# Fitting an antibody to SdhE

How do you grip a surface where oily side chains sit beside charged ones? Covering hydrophobic groups releases water favourably, but burying a charge without a partner costs energy. This is the problem posed by SdhE, an FAD assembly factor from an unclassified Sandarakinorhabdus.

Target sequence: MSHDHRLRRLNFRAWHRGTKEADLLIGGFATRYAAGWNDAELRWFEAILDEQDVDVMGWAFGTIAVPPAFQGPLMDDLKKLDYVAVAMR

Starting antibody Fv: VH: EVKLVESGGGLVAPGGSLKLSCAASGFTISSSNMSWVRQTPEKRLEWVAYILSFGNLKYYPDTVKGRFTISRDNAKNTLYLQMSSLKSEDTAIYYCIRIDEDIDYWGQGTTLTVSS VL: DVLMTQTPLSLPVSLGDQASISCRSSQTLLDFYGESYLEWYLQKPGQSPKLLIYRVSNRASGVPDRFSGSGSGTDFTLKISRVEAEDLGVYYCFQTLYEPLTFGGGTKLEIK

Here is the predicted structure of the unmutated complex.
């Protein structure tokens, strides 16, 4: 699978979480950061996409402890929350 | 009945500070999306701050970023707008707003005048 | 910033007329899902603004069906099929897709 195909699939998965809040957080993160990721970073995020959205959001907000497997610079970026678009309605 | 009552407006010199309050009743402020919008003397509407219940995330336009802070006190069910480094351009009626999916609730507004 | 341009600035009407107000954005308000993030507000004399329409065409709670919104992308229209005295005031469009969130300059609906 080409890098470009992988990014498009990843972006689709990130934006189709089933709730607006999860889409904005997880999809917004992918939109902001994914184009610059190497293979290891892409694997990290693909693993994130396999987790429950309530857990991922809890990690980002700091309300749930981050598992050691997900700790690192990308989790630090996820916790910034500066990519979450305003959600009026 | 949902009710929002703004207070704390007044006359302030340029460079001054002021904190606006918005007392909420009929709903729980911590579970609501809330906003401040101002209306200038020329009747232009300007968005100045937004706070989401989702993650307690806060948003500001560049014109007020670093000078204004939106916050809420869940125990008092009250929304705040802390304003500093005030400029004449900040002169306006300030409205507190609860945002729902298909309706908004607006207070009656409180007036800030920044003048020497 | 997304510039929101409303036309006309003033719209004199007779009661019972159809009224049409235009709003144009300087960039598309269409998101990834095909939704456009355009709202309409009415401010009656001496009152706070009140939501009329959200996401282009959805009437807010309690808004009569004589109000309708349409458009997509950059061009949006609010129509009032039969103007009543209670419809008089200033109409604002508002985009909520891009920060900073921005209002149009307003259109005053007035008698004759």
């Amino acid at each position: 699978m080409s890098h470009d195909h992988r990014l498009r699939r990843l972006n689709f998965r990130a934006w189709h979480r089933g709730t607006k809040e999860a889409d904005l957080l997880i999809g917004g993160f992918a939109t902001r950061y994914a184009a610059g990721w190497n293979d290891a970073e892409l694997r990290w995020f693909e693993a994130i996409l396999d987790e429950q959205d309530v857990d991922v959001m809890g990690w980002a907000f700091g309300t749930i402890a981050v598992p050691p497997a997900f700790q690192g610079p990308l989790m630090d970026d996820l916790k910034k929350l500066d990519y979450v678009a305003v959600a009026m309605r | 009945e949902v009710k929002l009552v703004e207070s704390g407006g007044g006359l302030v010199a340029p460079g001054g500070s002021l904190k606006l309050s918005c007392a909420a009743s009929g709903f729980t402020i911590s579970s609501s999306n809330m906003s401040w919008v101002r209306q200038t003397p020329e009747k232009r509407l300007e968005w100045v701050a937004y706070i989401l219940s989702f993650g307690n995330l806060k948003y500001y336009p560049d014109t007020v970023k670093g000078r204004f802070t939106i916050s809420r006190d869940n125990a008092k069910n009250t929304l705040y707008l802390q304003m500093s480094s005030l400029k004449s351009e900040d002169t306006a009626i300030y409205y507190c707003i609860r945002i729902d999916e298909d309706i908004d609730y607006w207070g009656q507004g409180t007036t800030l005048t920044v003048s020497s | 910033d997304v510039l929101m341009t409303q036309t006309p600035l003033s719209l004199p009407v007779s009661l019972g007329d159809q009224a049409s107000i235009s709003c144009r954005s300087s960039q598309t308000l269409l998101d990834f899902y095909g939704e456009s993030y355009l709202e309409w507000y009415l401010q009656k004399p001496g009152q706070s603004p009140k939501l009329l329409i959200y996401r282009v065409s959805n009437r807010a709670s309690g808004v009569p069906d004589r109000f309708s919104g349409s458009g997509s992308g950059t061009d949006f229209t609010l129509k009032i099929s039969r103007v009543e005295a209670e419809d008089l005031g200033v109409y604002y469009c508002f985009q909520t897709l891009y920060e900073p969130l921005t209002f149009g300059g307003g259109t005053k609906l007035e008698i004759k």

Every structure and effect here is computed, and none is measured. HC and LC mark the antibody's heavy and light chains, each numbered sequentially; unmarked residues belong to the target. Each mutant is built on, and compared with, the current lead.

## The target's tail and Trp15

Does changing HC tyrosine 59 to phenylalanine and LC tyrosine 33 to arginine do anything to binding? Prediction: yes, it weakens it.

HC Phe59 still covers Ala85 and Val86, but lacks the hydroxyl that bonded to the Val84 and Ala85 backbone. LC Arg33 trades hydrogen bonds to Trp15 and Asp23 for a salt bridge with Asp23, which apparently does not repay the losses.

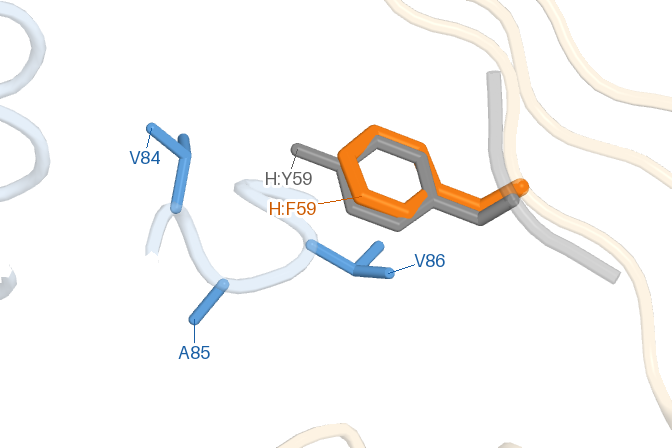
HC tyrosine 59 to phenylalanine beside Val84, Ala85 and Val86, with the old side chain gray, the new one orange and target residues blue. In every panel, a dashed line is a polar contact in that particular model; the description keeps to bonds found in a majority of the models.

Could LC glutamate 99 to leucine boost binding? Prediction: no, it likely reduces it.

Both side chains rest on Val86, seemingly a good partner for leucine. However, HC Tyr50 loses Ala87 and its hydrogen bond to the Met88 backbone, so the cost may be indirect.

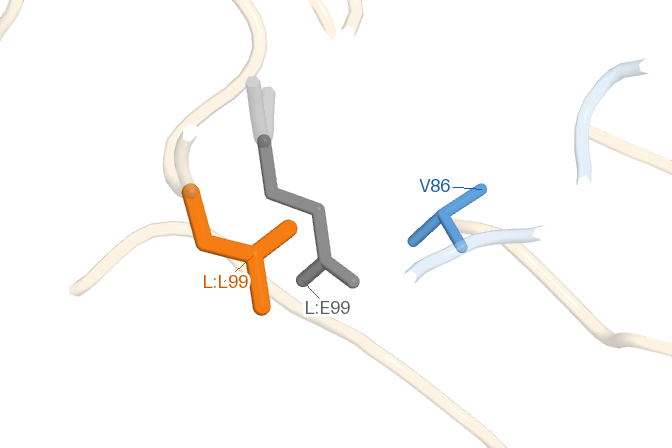
LC glutamate 99 to leucine beside Val86.

With HC isoleucine 99 to aspartate, LC tyrosine 33 to asparagine and LC arginine 55 to serine, would the antibody hold more firmly? Prediction: no, less firmly.

HC Asp99 gives up packing on Met88 and Arg89 for a salt bridge to Arg89, while HC Asp104 loses its own. Both shortened LC residues forfeit hydrogen bonds. The added acid seems only to replace an existing charge partner.

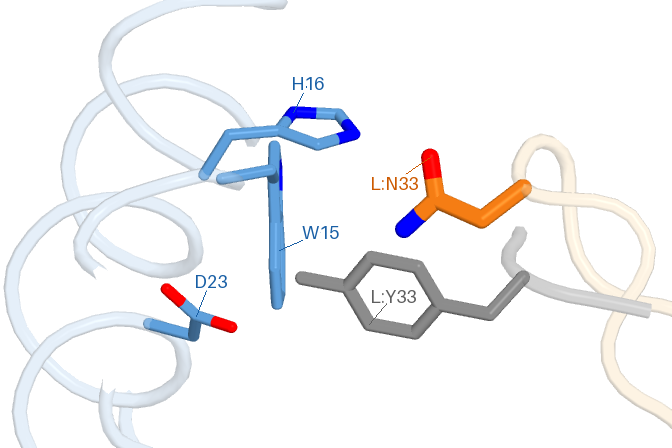
LC tyrosine 33 to asparagine near Trp15, His16 and Asp23.

Do HC leucine 52 to valine, HC aspartate 104 to glutamine and LC tyrosine 37 to serine improve binding? Prediction: no, it is far worse.

In the lead, HC Leu52 covers Ala87, HC Asp104 pairs with Arg89, and LC Tyr37 grazes Lys20. The mutant yields no reliable arrangement, so removing the charge is only one suspect.

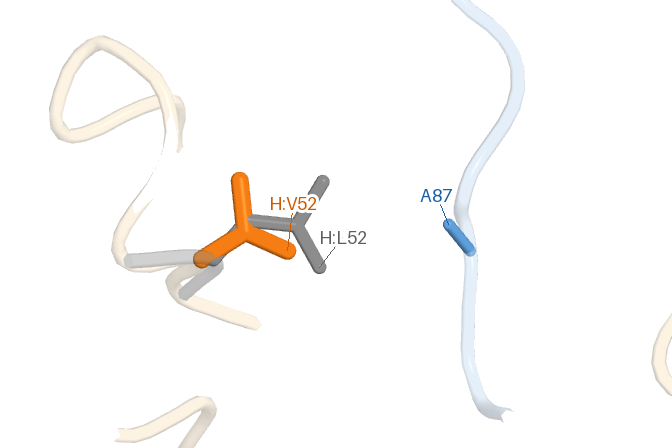
HC leucine 52 to valine near Ala87, with the mutant overlaid on the earlier pose.

## The first light-chain loop and Met88

What is the verdict on LC tyrosine 33 to isoleucine? Prediction: favourable, with improved binding.

The tyrosine was bonded to Trp15 and Asp23. The antibody now shifts, placing LC Ile33 against Leu7 and Asn11, while HC Asn33 reaches Met88 and HC Leu52 reaches Val84. A compact hydrophobic group plausibly suits this helix surface, though the gain may come from the whole repositioning. This becomes the current lead.

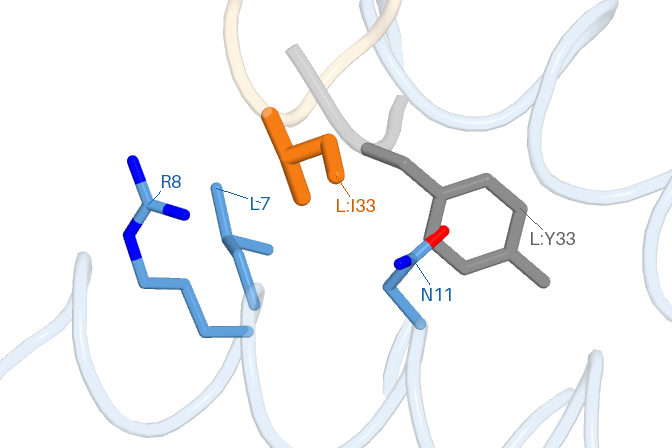
LC tyrosine 33 to isoleucine near Leu7, Arg8 and Asn11, with the old binder overlaid on the new pose.

Does changing HC isoleucine 99 to valine and LC tyrosine 37 to lysine affect binding? Prediction: yes, it weakens it greatly.

HC Val99 keeps Met88 and Arg89, but LC Lys37 hardly reaches Thr31 and Val86, which the ring covered. Exchanging that cover for a charge is the likelier cause, though it is not tested alone.

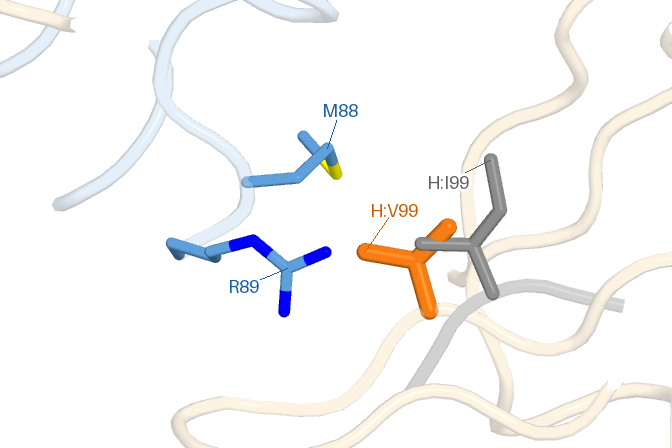
HC isoleucine 99 to valine beside Met88 and Arg89.

Could LC tyrosine 37 to phenylalanine with LC leucine 97 to isoleucine boost binding? Prediction: no, it likely stays level.

LC Phe37 retains Thr31 and Val86, suggesting that the ring matters more than the hydroxyl. LC Ile97 exchanges Thr31 for Arg32 and Val86. The lead is unchanged.

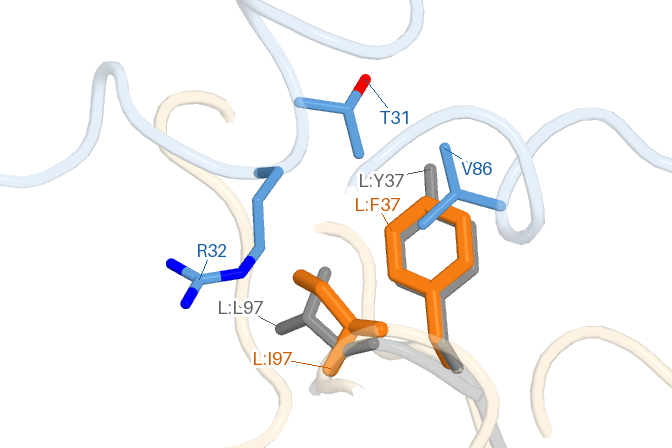
LC leucine 97 to isoleucine and LC tyrosine 37 to phenylalanine around Thr31, Arg32 and Val86.

Would HC asparagine 33 to tryptophan with LC isoleucine 33 to valine give a firmer hold? Prediction: no, a much looser one.

HC Trp33 adds Leu24 and Val84, but gives up the asparagine's hydrogen bond to the Met88 backbone. Neighbouring contacts also disappear, perhaps through crowding. Meanwhile, LC Val33 trades Leu7 for Arg8.

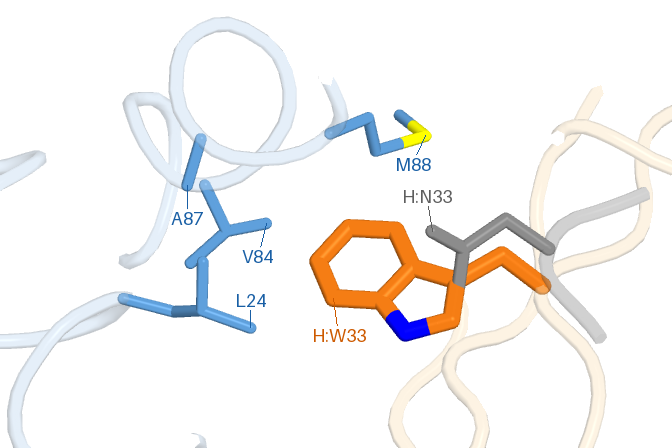
HC asparagine 33 to tryptophan among Leu24, Val84, Ala87 and Met88.

Do LC aspartate 31 to threonine and LC glutamate 39 to tryptophan make binding better? Prediction: no, it drops sharply.

LC Asp31 lay against Thr31, and LC Glu39 formed a salt bridge with Arg89. No dependable complex emerges. Replacing the arginine's partner with a bulky neutral ring is a plausible cause.

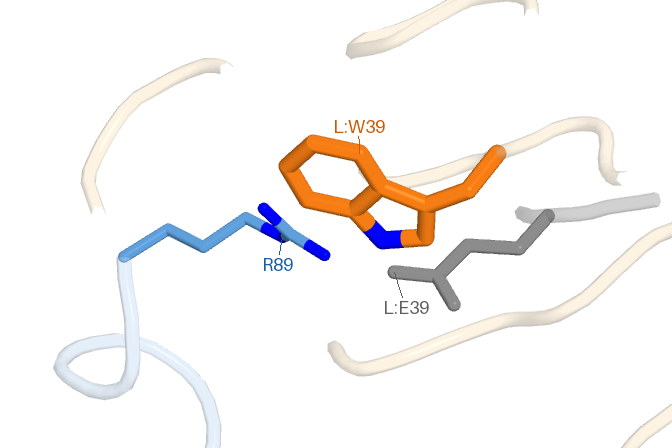
LC glutamate 39 to tryptophan near Arg89.

## The second heavy-chain loop and the light-chain contacts

What is the verdict on HC tyrosine 59 to leucine with LC threonine 96 to phenylalanine? Prediction: favourable, as binding strengthens.

HC Leu59 keeps Val84 but loses the hydrogen bond to the Leu81 backbone. LC Phe96 covers Val86 and Met88, whereas threonine only skimmed Ala85 and Val86, and HC Ile103 gains a backbone hydrogen bond to Arg89. Closer packing along the tail may explain the gain. Both mutations enter the lead.

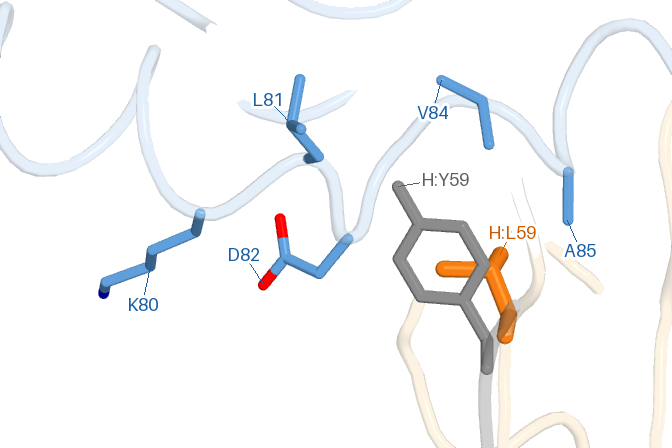
HC tyrosine 59 to leucine near Lys80, Leu81, Asp82, Val84 and Ala85.

Does combining HC glycine 55 to phenylalanine, LC glutamate 99 to leucine and LC leucine 101 to asparagine alter binding? Prediction: yes, it strengthens it.

HC Phe55 reaches Glu21, Met57 and Phe61, where glycine made no lasting contact. LC Asn101 lets go of Ala85. In this pose LC Glu99 sat near Asp82, so leucine removes a likely repulsion, which may explain why a previously unfavourable mutation now fits. Credit cannot be divided, and all three are carried forward.

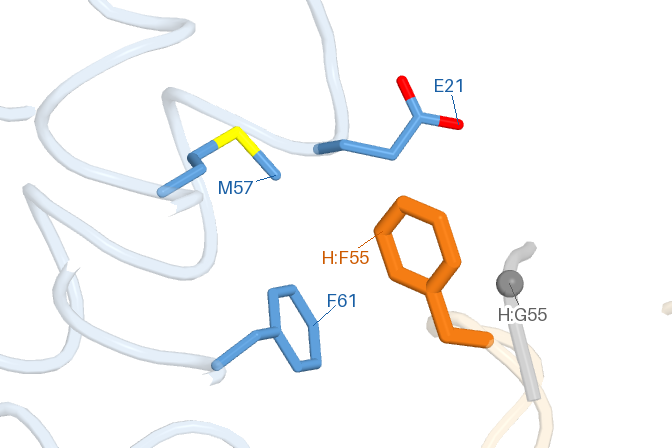
HC glycine 55 to phenylalanine beside Glu21, Met57 and Phe61.

Could HC leucine 52 to isoleucine with LC phenylalanine 32 to arginine boost binding? Prediction: no, it likely falls steeply.

HC Ile52 keeps Val84 and Met88 and adds Ala85. LC Phe32 was nestled among Leu7, Leu10, Asn11, Ala30, Ala34 and Ala35, while arginine merely brushes Thr31 and Ala35. This largely hydrophobic pocket probably disfavours a charge.

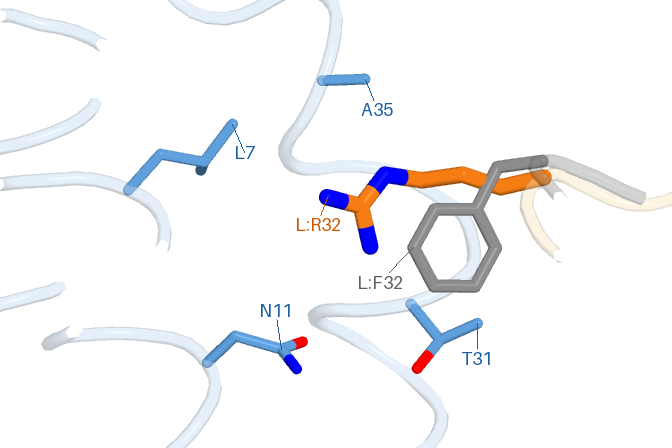
LC phenylalanine 32 to arginine near Leu7, Asn11, Thr31 and Ala35, with the old binder overlaid on the new pose.

With HC phenylalanine 55 to asparagine, LC tyrosine 54 to leucine and LC phenylalanine 96 to leucine, would the hold be firmer? Prediction: no, about as firm as before.

HC Asn55 keeps only Phe61, and LC Leu54 and LC Leu96 draw back from Arg89 and Val86 respectively. HC Asn33 regains its hydrogen bond to Met88, but the contacts do not fully explain the tolerance. None of these rings seems indispensable, and the lead stays.

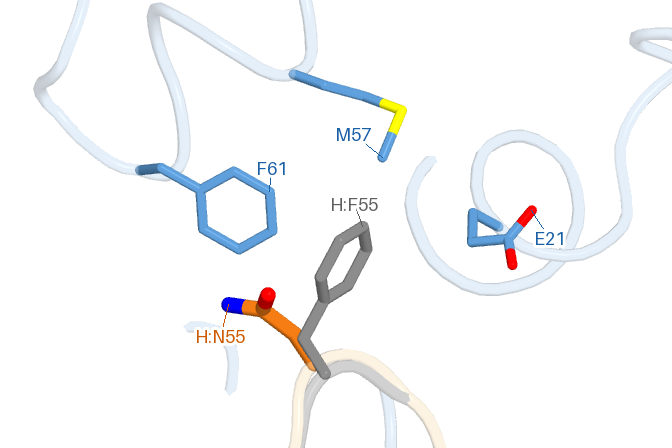
HC phenylalanine 55 to asparagine beside Glu21, Met57 and Phe61.

## Around Leu7 and Met88

Do HC leucine 52 to alanine and LC phenylalanine 32 to proline improve binding? Prediction: no, it is much worse.

HC Ala52 no longer reaches Val84 or Met88, LC Pro32 largely leaves the pocket, and the antibody shifts. Losing two hydrophobic supports together probably unseats it.

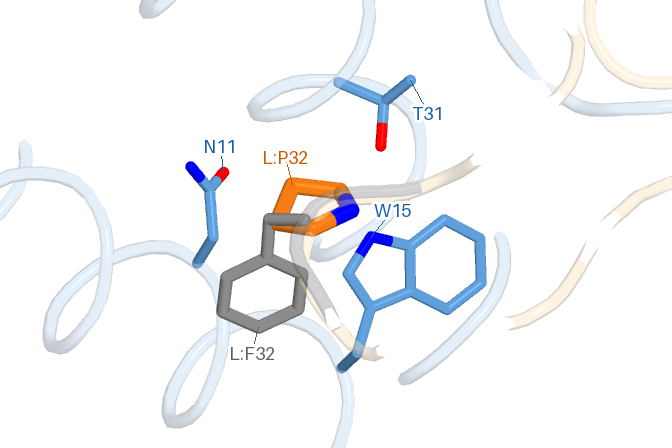
LC phenylalanine 32 to proline near Asn11, Trp15 and Thr31, with the old binder overlaid on the new pose.

What is the verdict on HC aspartate 100 to glutamate with LC phenylalanine 32 to leucine? Prediction: neutral, with binding essentially unchanged.

HC Glu100 preserves the hydrogen bond to Arg89, which uses its backbone. LC Leu32 retains just Asn11 and Ala34, suggesting that a sizeable hydrophobic group can suffice without a ring. Neither mutation is kept.

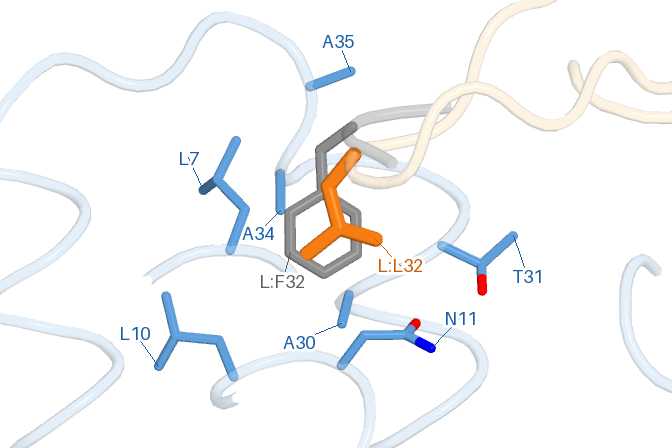
LC phenylalanine 32 to leucine among Leu7, Leu10, Asn11, Ala30, Thr31, Ala34 and Ala35.

Does HC asparagine 33 to isoleucine do anything to binding? Prediction: yes, it weakens it.

Both touch Met88, but HC Leu52 now loses that residue, and HC Phe54 loses Leu25 and Phe61. Although HC Phe55 gains contacts, the branched side chain appears to disturb its neighbours.

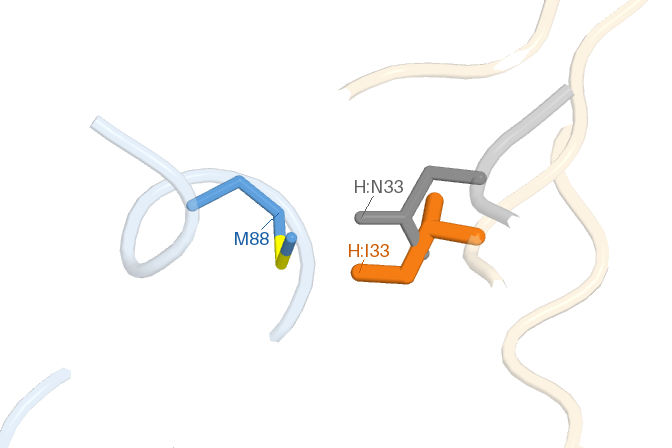
HC asparagine 33 to isoleucine beside Met88.

## What SdhE asks of a binder

The best design carries HC Phe55, HC Leu59, LC Ile33, LC Phe96, LC Leu99 and LC Asn101. It is predicted to bind far better than the start, with a confidently modelled interface.

Final sequence: VH: EVKLVESGGGLVAPGGSLKLSCAASGFTISSSNMSWVRQTPEKRLEWVAYILSFFNLKLYPDTVKGRFTISRDNAKNTLYLQMSSLKSEDTAIYYCIRIDEDIDYWGQGTTLTVSS VL: DVLMTQTPLSLPVSLGDQASISCRSSQTLLDFIGESYLEWYLQKPGQSPKLLIYRVSNRASGVPDRFSGSGSGTDFTLKISRVEAEDLGVYYCFQFLYLPNTFGGGTKLEIK

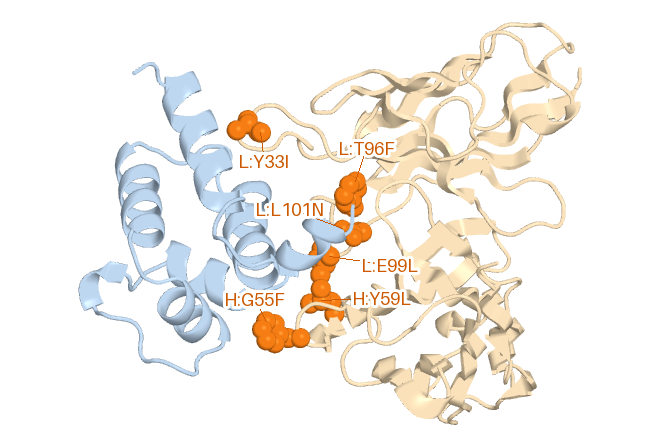
The whole final complex, with the target pale blue, the binder pale orange and side chains that differ from the start as orange spheres.

The predictions favour hydrophobic cover around a charged anchor. Keep LC Glu39 and HC Asp104 paired with Arg89. Cover the Val84 to Met88 stretch with HC Tyr50, HC Leu52, HC Ile99 and a ring at LC position 37, and leave HC Asn33 small and polar. Near Leu7 and Asn11, use isoleucine at LC position 33 and phenylalanine or leucine at LC position 32. HC Phe54 covers the Leu25, Met57 and Phe61 patch, while the rings at HC position 55 and LC position 96 appear more negotiable.

Avoid an acid facing Asp82, positive charges at LC positions 32 and 37, and bulky hydrophobes at HC position 33. Most of these preferences are inferred from combined mutations, and they apply to the pose modelled here.